The binder covers a largely helical surface of the target, a HigA-family addiction module antidote protein from Burkholderiales. The surface combines a proline-rich loop near the N-terminus, the helix that follows it, and a later loop and helix bearing exposed methionines.

Target sequence: MTPMHNPPHPGAVLSDWLEGLDGITITAFAAHLGVTRATLSRILNGHASITPDIAIRLEEALGASREMWCGMQMAYDLWIAAQKPRKRIEPLARPATAVKKEDTTGA

The starting design is an 83-residue minibinder that meets this surface with two helices.

Starting sequence: SDEEEDREDEEYIEQLIPIIKVLTEEARKVARELAAARAAGNVEEARRKAITLRALLFLIKRWKVRLVARIIRLVRRRARQAQ

Backbone model:
Amino acid sequence: MTPMHNPPHPGAVLSDWLEGLDGITITAFAAHLGVTRATLSRILNGHASITPDIAIRLEEALGASREMWCGMQMAYDLWIAAQKPRKRIEPLARPATAVKKEDTTGA
Amino acid sequence: SDEEEDREDEEYIEQLIPIIKVLTEEARKVARELAAARAAGNVEEARRKAITLRALLFLIKRWKVRLVARIIRLVRRRARQAQ
Repeated sequence: MTPMHNPPHPGAVLSDWLEGLDGITITAFAAHLGVTRATLSRILNGHASITPDIAIRLEEALGASREMWCGMQMAYDLWIAAQKPRKRIEPLARPATAVKKEDTTGA
Repeated sequence: SDEEEDREDEEYIEQLIPIIKVLTEEARKVARELAAARAAGNVEEARRKAITLRALLFLIKRWKVRLVARIIRLVRRRARQAQ
């Protein structure tokens, strides 16, 4: 998957999905998922991750796959990590044994 | 400023395209699962997949409307800047 530029937290997608359910309350949906309201609220506001456990619960409740939820969370996490100051890491040298007609000593 | 608004709109547009792609890929996956459930005679699973697919399609439509509205706004502002 190509890294996204400034992706939303997947909580934004979940919040929009819940709006389509006639605005089910955070309290009611949290009870349905078997999580606390506080846990769900933090996810919807972008202050907590959709963990694999939460992604499985969302798949059971809504039907969109755990891979979709986790994938969106990973894209968000990668974007956030890439915004932090970091040392440049030099690419490793390309192996001299790259296949050529004259140089076929590869294992 | 117009430059700041242009940049904000461009960033929002760049954010929305990947979301729509992810939702579309998921809808395709669910559509395949629906077909498989029907072929297997799993009526309850097929019903659940159909509900999920409808929800995904409505979500895709809503995000596409947001995308188009923001693109139009950016294009119109750029056109006025060129006058």

Nothing here is measured in an experiment: all structures and all effects on binding are a model's predictions. Each candidate carries one replacement in the template, the best design so far. Target residues are marked as such, and all others belong to the binder.

The first candidate is L56I, in helix 2, where the leucine rests against target W17. The replacement is predicted to be tolerated, and the template stays as it is. Isoleucine reaches the same tryptophan, so a similar hydrocarbon with different branching seems to serve equally well.

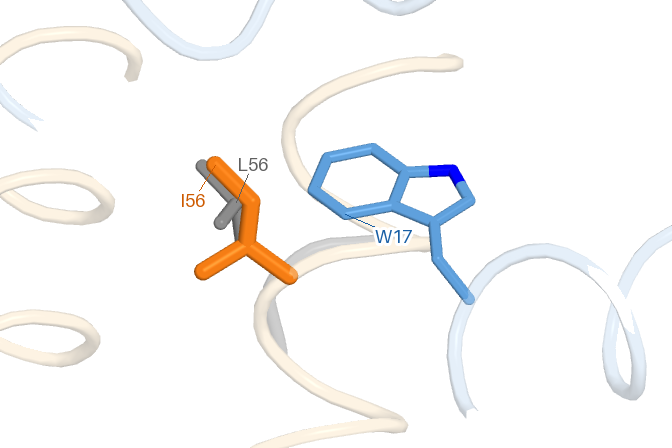
L56I beside target W17, with the old side chain in gray, the new one in orange and target residues in blue. Dashes in these pictures mark polar contacts in a single prediction; the text counts only contacts that most of the models share.

T52K replaces a helix 2 threonine that hydrogen-bonds to the backbone of target L62 and lies against target G63. Computed binding goes down sharply. The model finds no reliable placement for the binder, perhaps because a long, charged side chain cannot fit so close to the target's main chain.

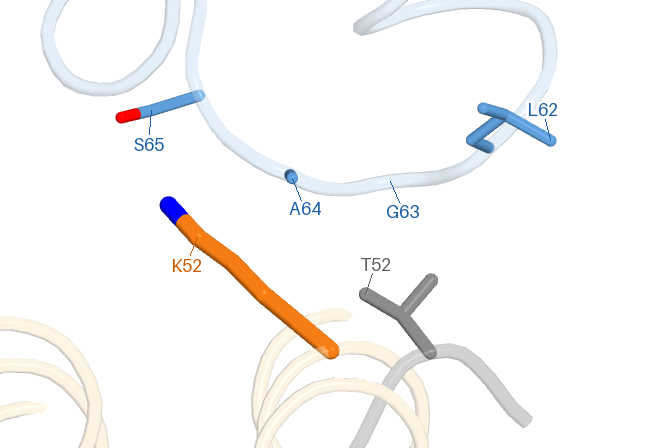
T52K with the target stretch from L62 to S65.

In helix 1, L23 contacts target M68. L23K is predicted to be severely damaging, and it leaves the binding arrangement uncertain. A likely cause is the cost of burying a charge where leucine and methionine make a nonpolar pair.

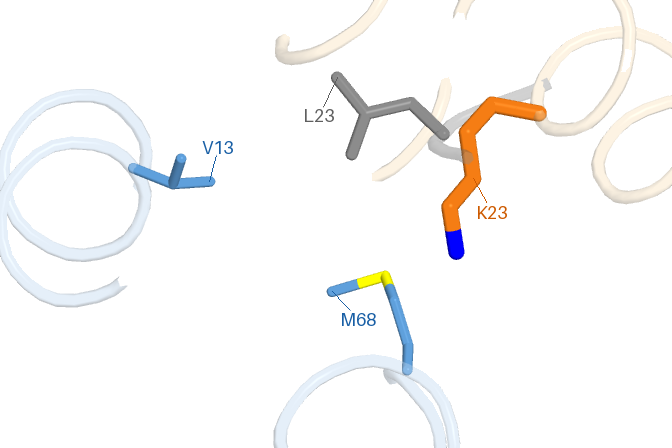
L23K near target V13 and M68.

Farther along helix 1, K29 only grazes target S65. K29Q is predicted to be harmless but brings no gain, so it is not kept. The glutamine has no lasting contact with the target, and Q15 loses touch with target P7. The lysine apparently contributes little in this template.

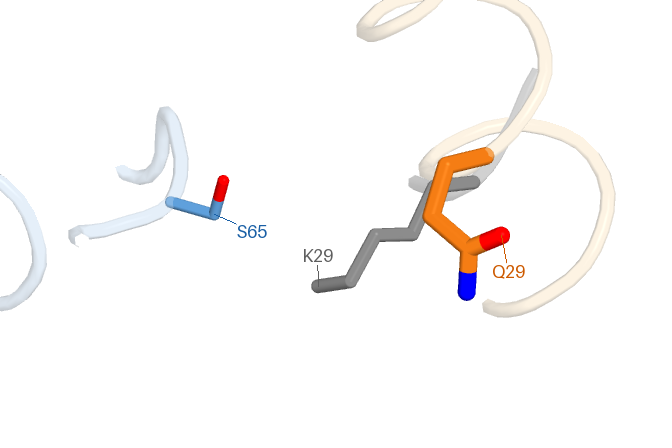
K29Q and target S65.

E26R reverses the charge of a helix 1 residue that lies against target A64, S65 and M68 and hydrogen-bonds to both the backbone and side chain of that serine. It is predicted to destabilize the complex greatly, and no dependable binding geometry emerges. Glutamate accepts hydrogen bonds while the arginine side chain donates them, which probably makes it a poor partner for this loop.

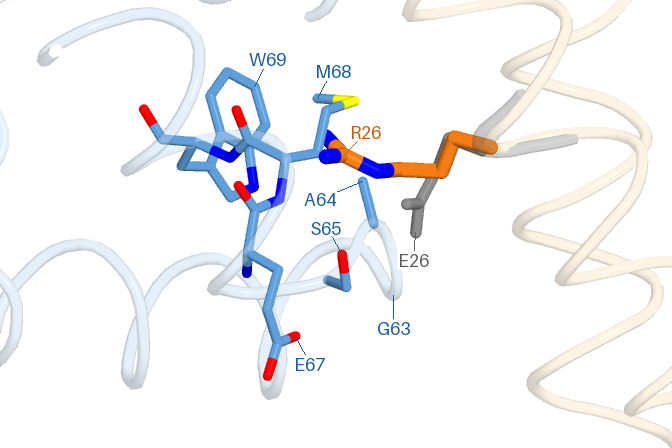
E26R, overlaid on the template's pose, with target G63 to S65 and E67 to W69.

L23Y puts an aromatic ring in place of the leucine that meets target M68. Computed binding falls steeply. The tyrosine contacts target V13 instead, and W63 loses its own contact with that valine. Taken with the lysine result, this suggests a snug nonpolar site that accepts neither charge nor a bulky, polar-tipped ring.

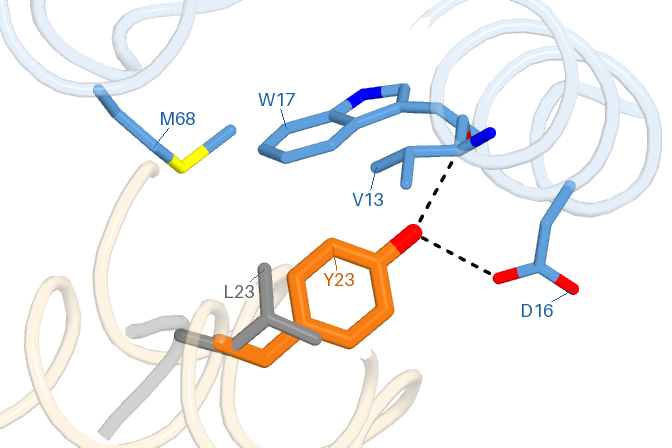
L23Y among target V13, D16, W17 and M68.

Next door, V22 touches target M68 and M72. V22W is predicted to be tolerated, with no net change, and valine stays. The tryptophan spreads across target M1, M4, G71 and M72, but three contacts disappear: Q15 with target P7, L23 with target M68, and W63 with target V13. These losses may cancel what the large ring adds.

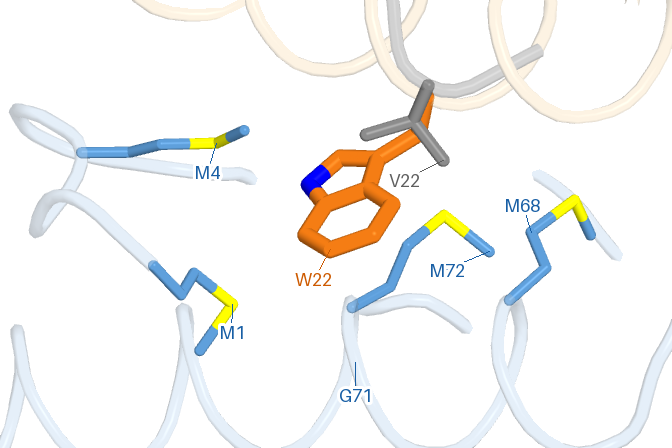
V22W with target M1, M4, M68, G71 and M72.

L56Q makes the leucine beside target W17 polar. The prediction is that this is harmful. Glutamine still reaches the tryptophan, so the presence of a contact does not explain the result. Since isoleucine is tolerated, the site probably needs a nonpolar surface against the indole ring.

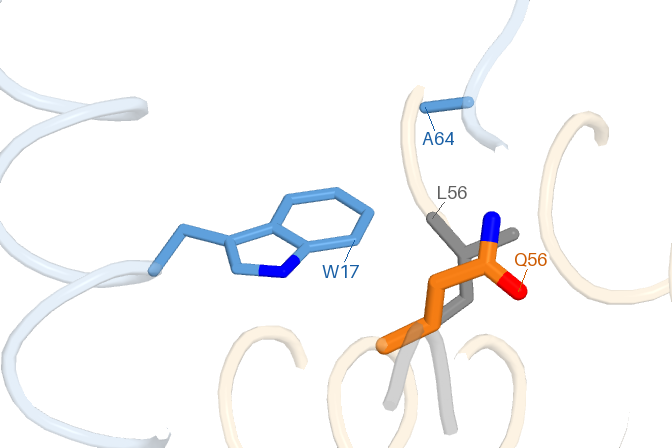
L56Q alongside target W17 and A64.

E14V removes a helix 1 glutamate that brushes target H5. Computed binding holds level, and the template is unchanged. Valine makes no persistent contact, consistent with a position at the rim of this interface.

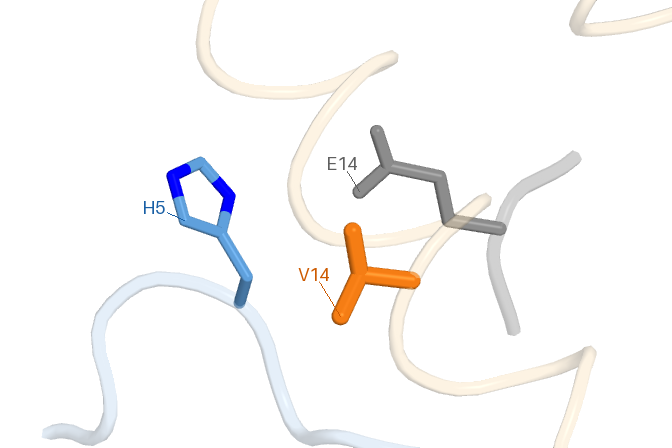
E14V and target H5.

A55M lengthens a helix 2 alanine that touches target W17. The replacement is predicted to be advantageous, and this candidate becomes the template. Methionine keeps the tryptophan contact and extends to target G20 and L21, probably covering nonpolar surface that alanine cannot reach.

The surroundings adjust too. I19 gains target V13, and K29 hydrogen-bonds to target S65. Meanwhile Q15 loses target P7, W63 loses target V13, and T52 gives up its hydrogen bond to the backbone of target L62.

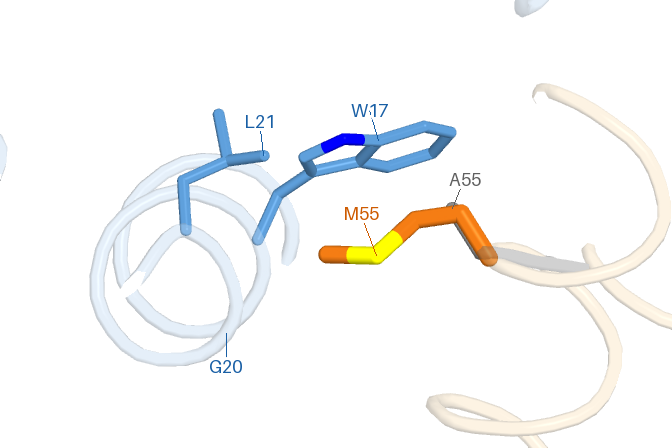
A55M with target W17, G20 and L21.

E26H alters the glutamate that holds target S65 by two hydrogen bonds. It is predicted to destabilize the complex. Histidine keeps the contacts with target A64, S65 and M68 and the backbone bond, but not the bond to the serine side chain. K29 also loses its hydrogen bond to target S65 and a salt bridge to target E67. As with arginine, the likely problem is a failure to reproduce the carboxylate's hydrogen bonding.

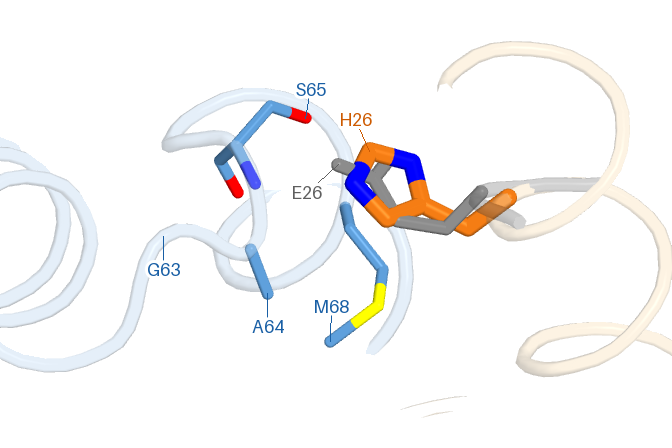
E26H next to target G63, A64, S65 and M68.

E14D shortens the glutamate at the fringe of target H5. The change is predicted to be harmless and is not carried forward. Like valine, aspartate finds no stable partner, so side-chain identity seems to matter little here in this pose.

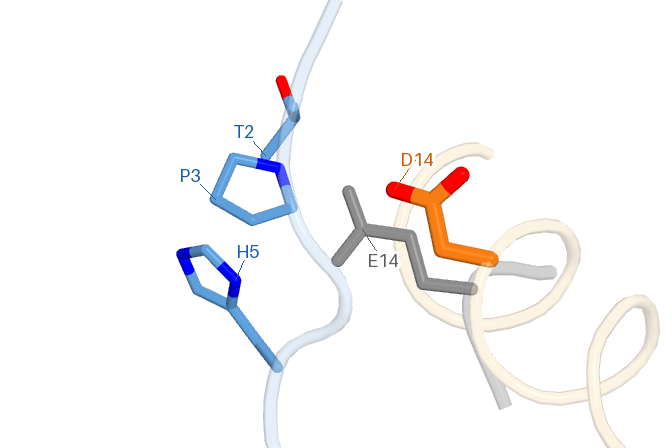
E14D near target T2, P3 and H5.

In helix 2, L59 lies across target D16 and W17. With L59V, computed binding is essentially unchanged, and leucine remains. Valine keeps both contacts. T52 regains its backbone hydrogen bond, F58 meets target G20, and R62 settles against target D16. However, V22 loses target M68 and K29 loses both polar links, so gains and losses plausibly balance.

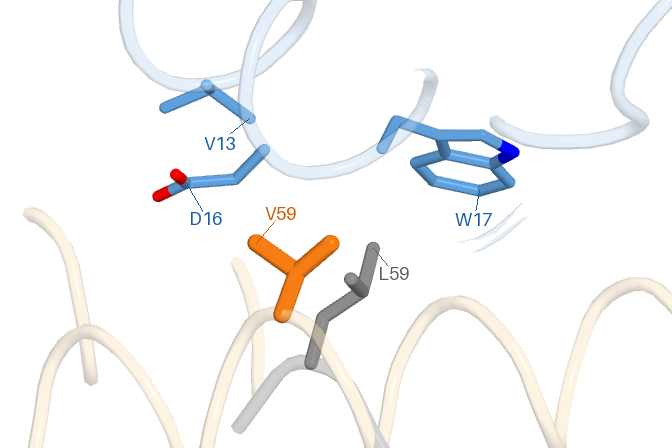
L59V with target V13, D16 and W17.

T52F enlarges the threonine, which in this template just rests against target G63. This is predicted to be damaging. The ring touches target L62 and G63, but R62 loses its hydrogen bond to the backbone of target D16. Lysine and phenylalanine are both larger than threonine, so limited room is a reasonable explanation for both results.

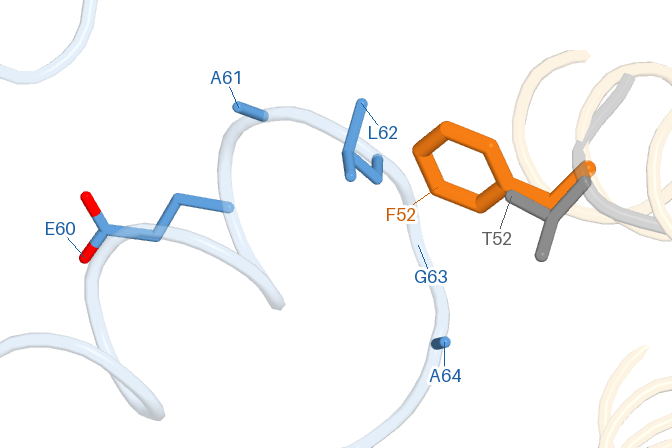
T52F along the target stretch from E60 to A64.

V22F sets a phenyl ring where valine contacts target M68 and M72. The replacement is predicted to stabilize the complex and joins M55 in the template. Phenylalanine lies on target G71 and M72, where the glycine's lack of a side chain may leave a shelf for a flat ring.

The binder also shifts. E11 and E14 engage target W79, the latter by a hydrogen bond, and Y12 meets target P8. P18 leaves target M4, and K29 loses its links to target S65 and E67. The gain may owe as much to this repositioning as to the ring itself. Tryptophan gives no such benefit, though it is tried in an earlier template.

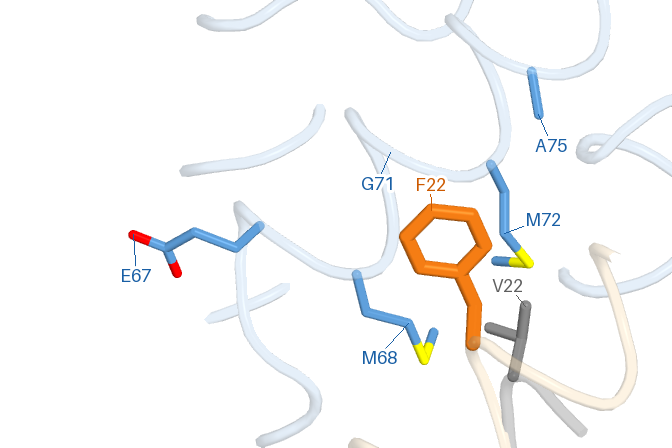
V22F with target E67, M68, G71, M72 and A75.

M55N swaps the methionine that now spans target W17 and G20 for a shorter, polar residue. Computed binding goes down. Asparagine reaches only the tryptophan, and the binder moves again: E14 turns to target H5, P18 returns to target M4, and the recent contacts of E11, Y12 and E14 are lost. Together with alanine, this points to a need for nonpolar reach at position 55.

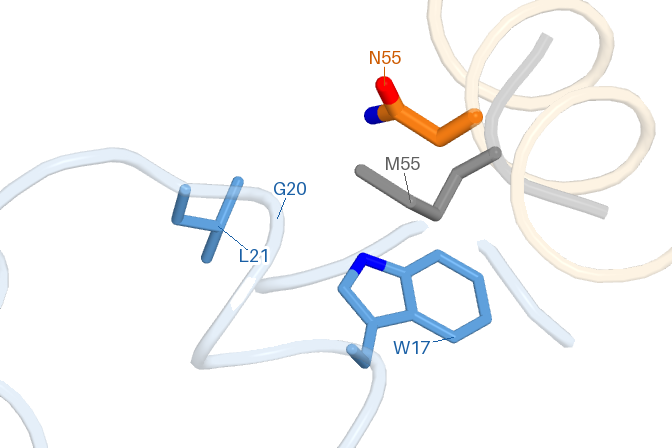
M55N near target W17, G20 and L21.

F58R changes a helix 2 phenylalanine that skims target D16. It is predicted to be tolerated, without improving on the template. Arginine only brushes target G20 and forms no salt bridge with the aspartate, which suggests that the position is peripheral.

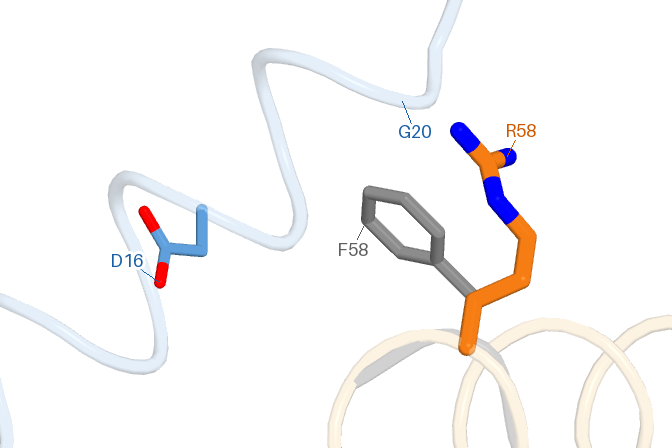
F58R with target D16 and G20.

Early in helix 1, E11 leans on target W79. E11Q leaves computed binding about where it is, and the glutamate is retained. Glutamine makes the same contact, although E14 loses its hydrogen bond to the tryptophan. Neither the charge nor that bond appears essential.

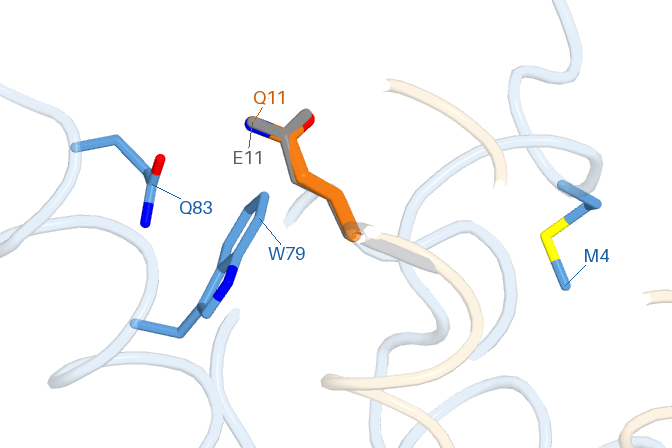
E11Q near target M4, W79 and Q83.

Y12A strips the ring from a helix 1 tyrosine that contacts target P8. The replacement is predicted to be harmless, and the template stands. Alanine comes only into faint contact with target N6 and P8. The ring may be dispensable because Q15, L16, I19 and W63 also meet that proline in the template.

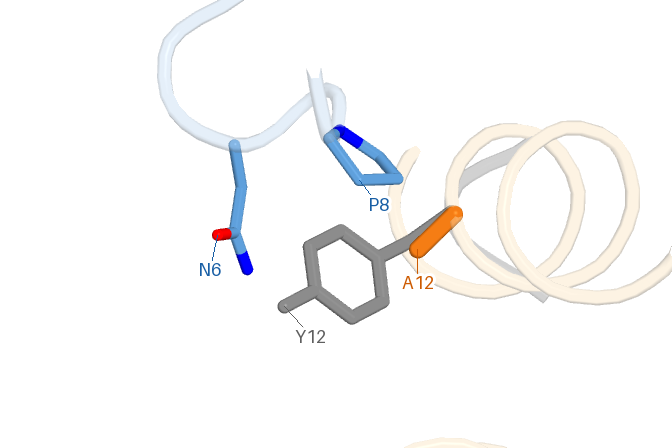
Y12A beside target N6 and P8.

The best design overall carries A55M and V22F. Its predicted binding is far better than that of the start, and its interface is modelled with confidence.

Final sequence: SDEEEDREDEEYIEQLIPIIKFLTEEARKVARELAAARAAGNVEEARRKAITLRMLLFLIKRWKVRLVARIIRLVRRRARQAQ

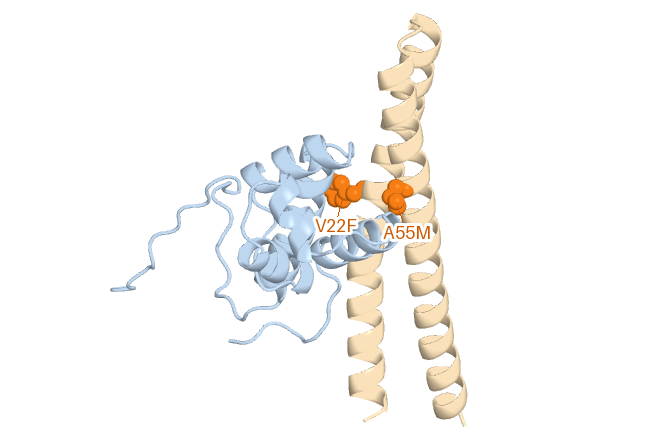
The whole final complex, with the target in pale blue, the binder in pale orange and the side chains that differ from the start as orange spheres.

For this target, the predictions favor two nonpolar patches flanked by well-placed polar groups. Around target W17, they favor a long nonpolar side chain such as methionine at binder position 55, leucine or isoleucine at 56, and leucine or valine at 59. Around target M68, G71 and M72, they favor phenylalanine at 22 and leucine at 23. The intervening loop is best served by glutamate at 26, bonded to target S65, and a compact threonine at 52, close to the backbone of target L62.

The modelled interface also relies on residues that no candidate varies. Q15, L16 and I19 cover target P8, W63 hydrogen-bonds to target D16, and R62 and R66 form salt bridges with that aspartate, with R62 also reaching target E19. Rim positions 11, 12, 14, 29 and 58 accept the replacements tried. The predictions argue against polar amides at 55 and 56, lysine or tyrosine at 23, large side chains at 52, and arginine or histidine at 26.